# Mutations in a minibinder against a VOC domain-containing protein

The target is a VOC domain-containing protein. Its site combines hydrophobic strand residues, an aromatic helix face and a largely polar loop.

Target sequence (possibly one domain of the protein): MIFVNLPTDDLAAADAFYGALGFTKNEQFSDENASSWVISESITVMVLARNFFATFLVGTDAPHLPGAGGDREVLNALSCESTEEVDQLMSLAAANGGSTYRQANAPFPGMYQGAFADPDGHVWELAWMDPEAMQG

Starting minibinder, 91 residues: GLRVVYEGLSPETAERLRELARKWRGTFFAILMNNGYALEDAEELATPPQRKNARGEDVFVFDYPEEGLTDAQKEIREEFFRQAEEILRRR

The predicted pose of the binder on its target:
């Protein structure tokens, strides 16, 4: 199991975004500082208010959000079950407060991918690989 | 970990403390998970148990970790207890 901690400046906007993508919020273990979002059985995203995220940092580390200034530390990636799922998530992200980071495309036969950013600029790459192509 | 016990509570005061704890449950859950607790243990520790003492009076038990907290997280825990103590003073 992995818990991915993402800082946010607007928990309500982040909640609306991840809910619109069809993920499940763990309401019992969410509050005004932290929203727990179940992505899959083994992947949970903890969206943390930036000031609370900062309490996990040491020294002079700062809780920067990704975006303008060019700094990007992490690219999250999810496997999708179909090209339709890639397209659907990309469309929902753009319509619900996120943005397109890289347009959906087929870089070679048997692969389909794209990337969106959530409202805070955190990037999620999406990929589908044709199972038949993986055998060859 | 540091264990805090408030005893001899009216049902109304005990419910106010449980409502406070629910309001902070996501915060403490996140701290526990990042301190390496297994999911089931983090869920249990973030949820203070409902108890009664031998006299049938409500008891509030709060058993949060002390080890592994940053100084800022210790302040979070202290603020929780300041709010809990405020509930106890309001009768």

Binder helix 1 supplies most of the starting interface, running from target loop residues Q28, F29 and D31 to target F3, M46, F52 and F56. Helix 2 also meets target F29, while helix 3 lies against target F52, T55 and F56. All structures and all effects on binding are computed, not measured.

## Trial 1

R25->N + I31->R + N34->G + Q73->H is predicted to impair binding greatly relative to the start. Originally, binder R25 and N34 hydrogen-bond to target Q28 and N5, while I31 and Q73 cover target F56. The variant cannot be placed reliably. A charge beside aromatic rings or a glycine within helix 1 may contribute.

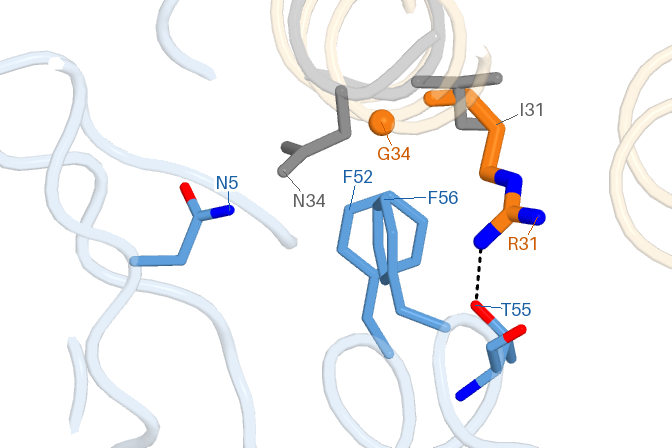
Binder I31->R and N34->G near target N5, F52 and F56, with old side chains gray, new ones orange and target residues blue. Only one of the repeated predictions is pictured each time, with dashes for its possible hydrogen bonds; the text follows the consensus of the predictions, so the two can differ.

## Trial 2

G26->A + E43->K + I76->Q is strongly disfavored by the calculation and yields no dependable complex. The backbone of binder G26 hydrogen-bonds to target D31, so an added methyl group may crowd this close approach. Glutamine also makes the helix 3 contact with target F52 more polar.

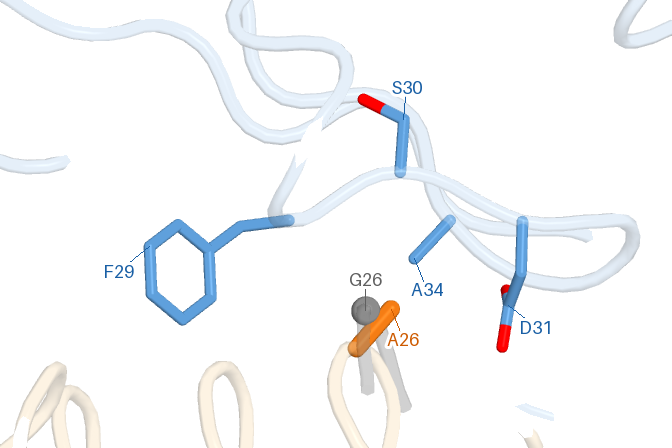
Binder G26->A beside target F29, S30 and D31.

## Trial 3

F29->A + L69->A gives a much poorer predicted binder than the start. In helix 1, binder A29 retains contact with target F29 but loses target M46, which binder M33 now reaches. Binder loop position 69 has no persistent target contact in either form, so any effect there may act through the fold. Neither mutation can be singled out.

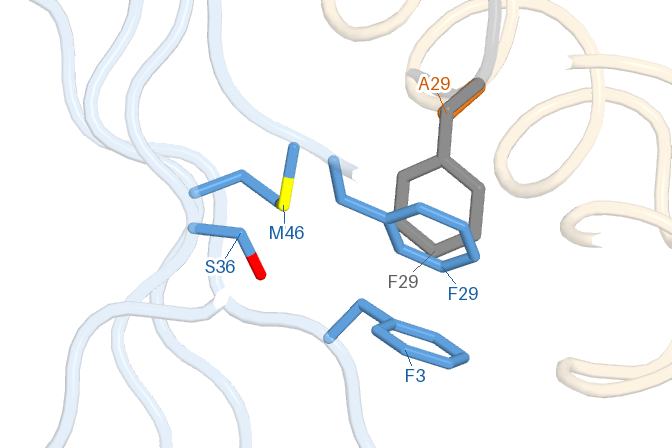
Binder F29->A among target F3, F29 and M46.

## Trial 4

The calculation strongly disfavors R25->E + A30->I + L39->N + A46->R. Small binder residues A30 and A46 originally sit against target F52 and F29, where bulkier replacements may not fit. E25 also brings negative charge toward the acidic target loop. With no trustworthy pose, these explanations are tentative.

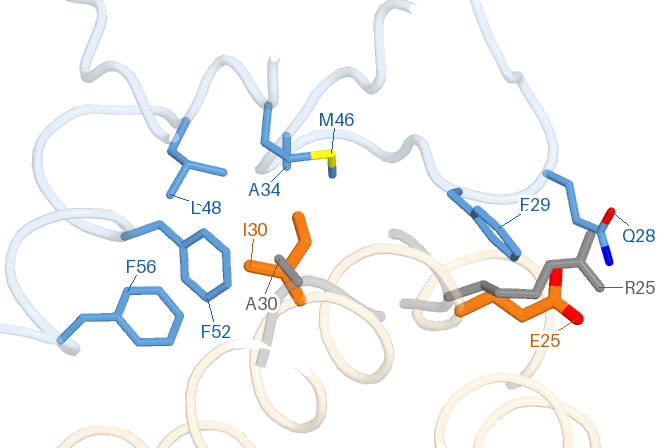
Binder A30->I and R25->E with target Q28, F29, L48 and F52.

## Trial 5

R25->F + F29->E + E43->I + T70->W is predicted to impair binding severely, and its placement is uncertain. It removes the side chains through which binder R25 and loop residue T70 bond to the backbone of target Q28 and T55. It would also put a carboxylate near hydrophobic target F29 and M46.

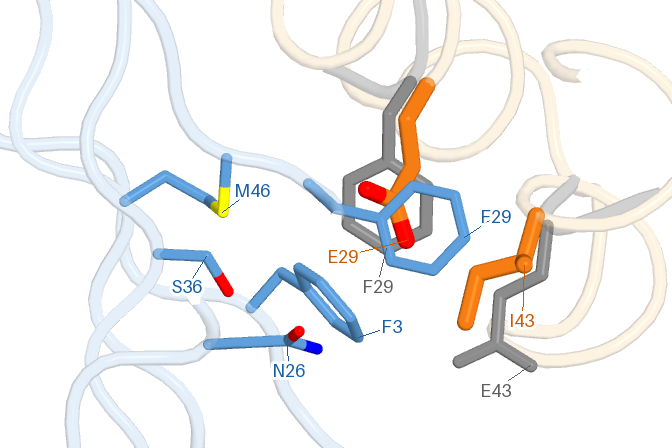
Binder F29->E and E43->I, overlaid on the earlier pose, near target F3, F29 and M46.

## Trial 6

F29->Y + I76->F is a poorer predicted binder than the start. Binder Y29 still meets target F29 and M46, and F76 still meets target F52 and T55. The unchanged partners leave the decline unexplained, although the larger side chains may fit less well.

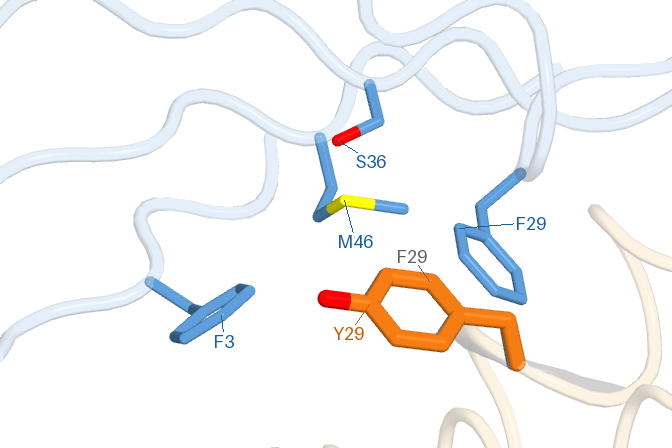
Binder F29->Y beside target F29 and M46.

## Trial 7

T27->P + A30->E is heavily disfavored by the calculation, with no reliable pose. Binder T27 hydrogen-bonds to target D31 and N33, whereas proline lacks both its hydroxyl and its backbone NH. Further along helix 1, E30 would bring charge against target F52.

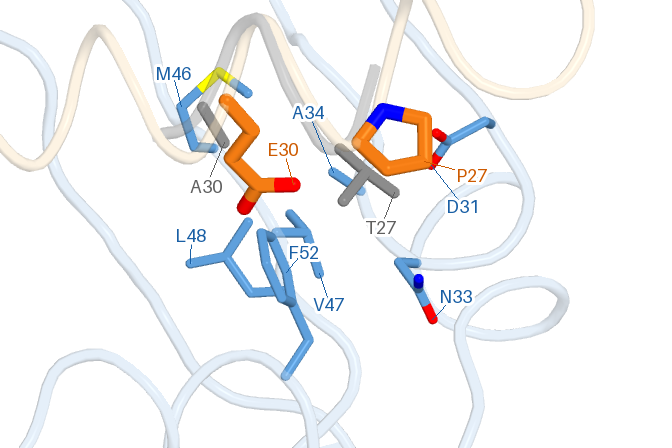
Binder T27->P and A30->E, overlaid on the earlier pose, near target D31, N33 and F52.

## Trial 8

K23->L + T27->V + M33->A, all in helix 1, is a far poorer predicted binder, so the start remains the running best. No dependable complex emerges. Valine resembles threonine in shape but cannot form its side-chain bonds to target D31 and N33, and binder A33 may be too short to reach target F3.

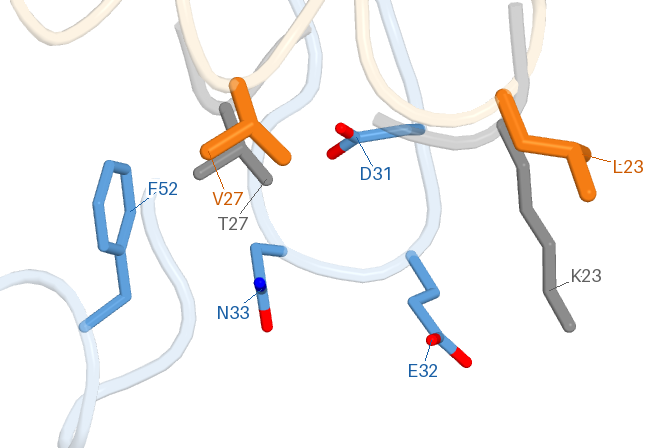
Binder T27->V and K23->L, overlaid on the earlier pose, near target D31, E32 and N33.

## Trial 9

M33->L + T47->N is predicted to improve binding and becomes the running best. Binder L33 preserves the hydrophobic contact with target F3, and loop residue N47 rests on target F29, which threonine only grazed. Binder L39 also settles against target F3, and Q73 gains a bond to the backbone of target T55. A closer overall fit may explain the gain.

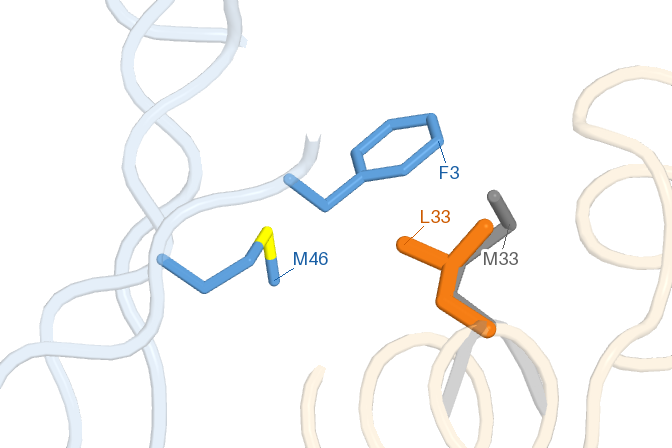
Binder M33->L with target F3 and M46.

## Trial 10

W24->Y + F29->A + L39->Q is favored by the calculation, and all three mutations are carried forward. Binder position 24 stays peripheral, A29 gives up target M46, and Q39 in helix 2 reaches target F29 as well as F3. Binder R25 trades its bond to target Q28 and contact with target F29 for a salt bridge with target E27 and bonds to the E27 and S30 backbone. Binder T27 loses its bond to target N33.

Since F29->A is tolerated here, the loss in trial 3 may reflect L69->A or the different surrounding sequence.

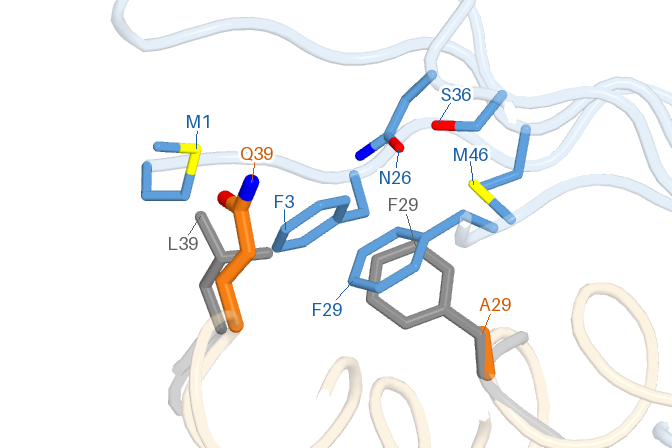
Binder L39->Q and F29->A with target F3, F29 and M46.

## Trial 11

Y24->E + A72->F + Q73->S is predicted to impair binding greatly against the new running best, leaving the pose unresolved. In helix 3, phenylalanine may be too large where A72 meets target T55. Serine is probably too short to reproduce Q73's contacts with target T55 and F56.

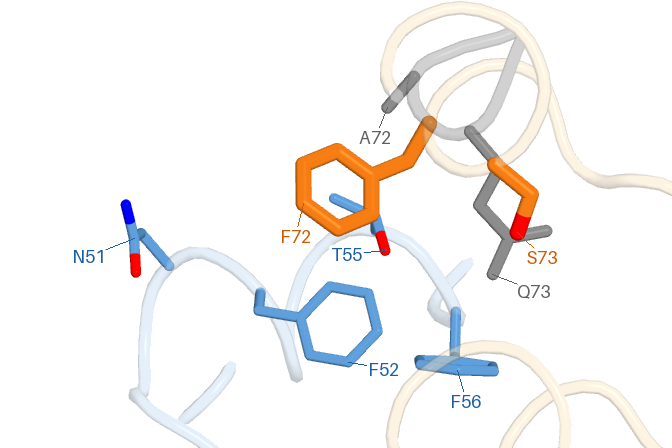
Binder A72->F and Q73->S, overlaid on the earlier pose, near target F52, T55 and F56.

## Trial 12

Y24->V + I31->M + N47->A gives a poorer predicted binder. Binder V24 stays marginal and M31 keeps target F52 and F56. The clearest loss is in the loop: N47 in the running best hydrogen-bonds to the backbone of target Q28, which alanine's side chain cannot do.

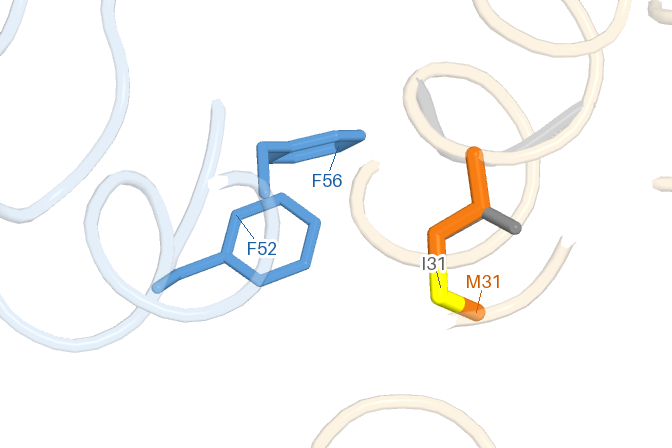
Binder I31->M against target F52 and F56.

## Trial 13

A29->N + E43->G + N47->A + I76->A is strongly disfavored by the calculation, and no credible pose results. It strips binder side chains that meet target Q28, F29 and F52, and puts a polar amide by the target F29 ring. These losses may add up.

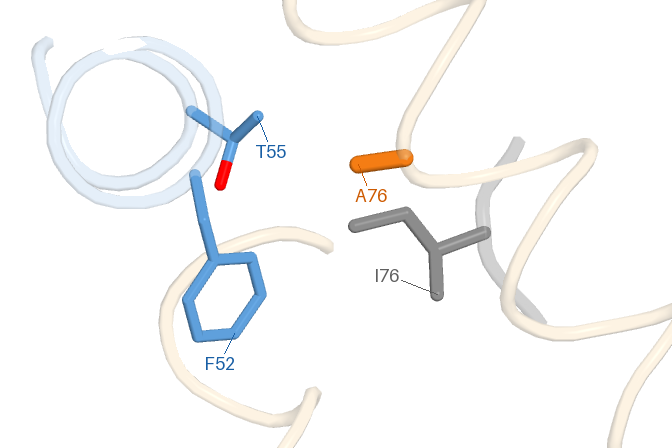
Binder I76->A near target F52 and T55.

## Trial 14

I31->M + Q39->A + E43->G leaves predicted binding essentially unchanged, and the running best stands. Binder M31 again covers target F52 and F56, while A39 and G43 largely lose contact with target F3, Q28 and F29. These helix 2 contacts appear dispensable here. The result also points away from I31->M as the cause in trial 12.

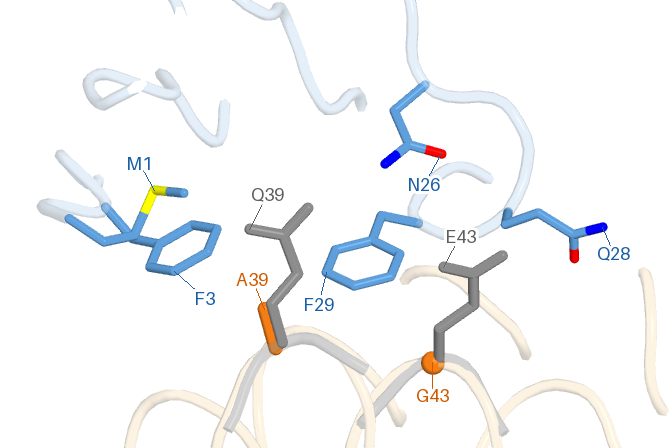
Binder Q39->A and E43->G with target F3, Q28 and F29.

## Trial 15

E43->G + N47->A + I76->F is a much poorer predicted binder. Binder A47 loses target Q28, R25 loses a backbone bond to target D31, and F76 stays on target F52. Because E43->G is tolerated in trial 14, the missing asparagine or the bulkier residue 76 is the likelier cause.

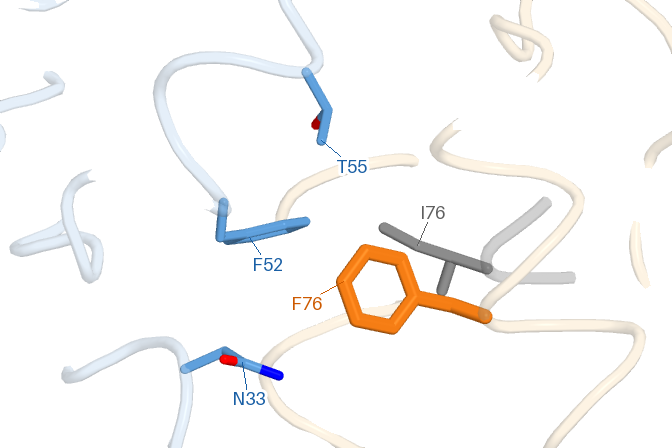
Binder I76->F near target N33, F52 and T55.

## Trial 16

K23->E + Q39->P + E43->R + R77->Y is predicted to improve binding and becomes the running best. In helix 2, P39 keeps target F3 but not F29, and R43 lies along target Q28 and F29 as glutamate did. Binder E23 only brushes target D31, and Y77 in helix 3 makes no lasting contact. The contacts do not explain the gain.

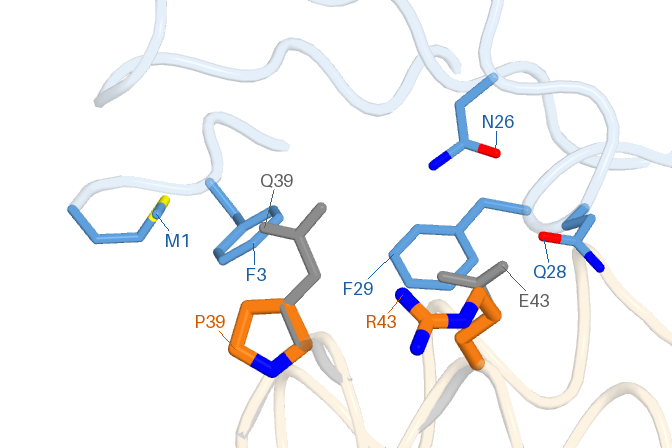
Binder Q39->P and E43->R with target F3, Q28 and F29.

## Trial 17

E23->K + A29->R + A72->S + I76->L is disfavored by the calculation and is not kept. Binder R29 bonds to the backbone of target Q28 while N47 loses that bond, suggesting competition for one partner. Binder R25 loses its backbone bond to target D31, though T27 regains target N33. In helix 3, S72 and L76 keep the same partners.

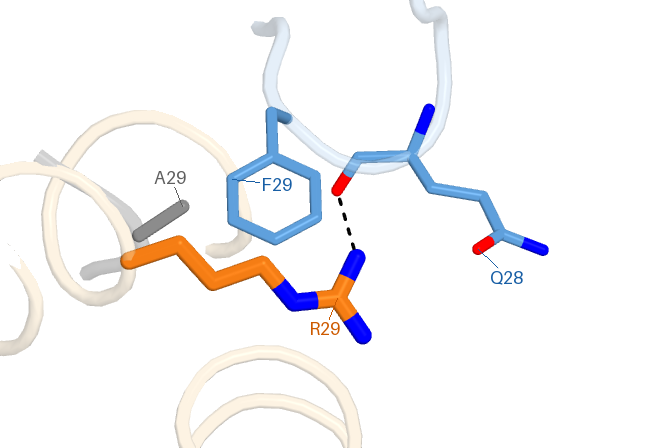
Binder A29->R beside target Q28 and F29.

## The overall best design

The best design comes from trial 16 and also carries the mutations of trials 9 and 10. It is a far better predicted binder than the start, with a confidently modelled interface.

Final sequence: GLRVVYEGLSPETAERLRELAREYRGTFAAILLNNGYAPEDARELANPPQRKNARGEDVFVFDYPEEGLTDAQKEIYEEFFRQAEEILRRR

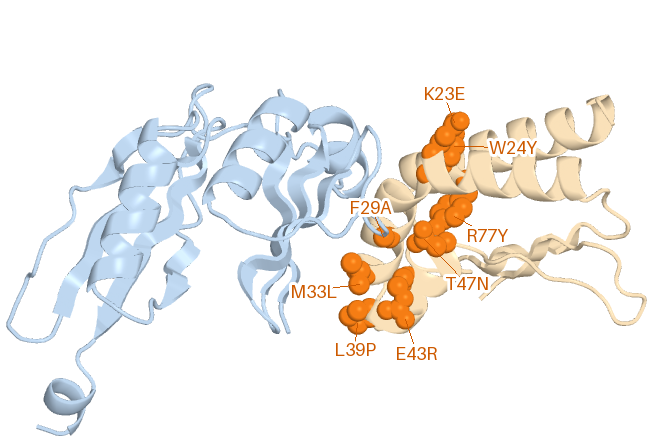
The final complex, with the target pale blue, the binder pale orange and side chains that differ from the start as orange spheres.

## What the target wants from a binder

Every trial combines mutations, so preferences at single positions are inferred. Along the target loop, the predictions favor hydrogen-bonding partners: binder R25 for target E27 and S30, G26 and T27 for target D31, and N47 for target Q28.

Against the target's aromatic rings, they favor compact nonpolar side chains: binder A30, I31 and I76 on target F52, A29 on target F29, and L33 on target F3. Binder N34, T70, A72 and Q73 complete the cover of target T55 and F56. Binder positions 39 and 43 accept varied chemistry, and methionine appears tolerated at 31.

The predictions disfavor variants that replace binder R25, G26 or T27, or that shorten N47 or Q73. They also argue against bulk or charge at binder position 30, charge at 29, and an aromatic ring at 72 or 76.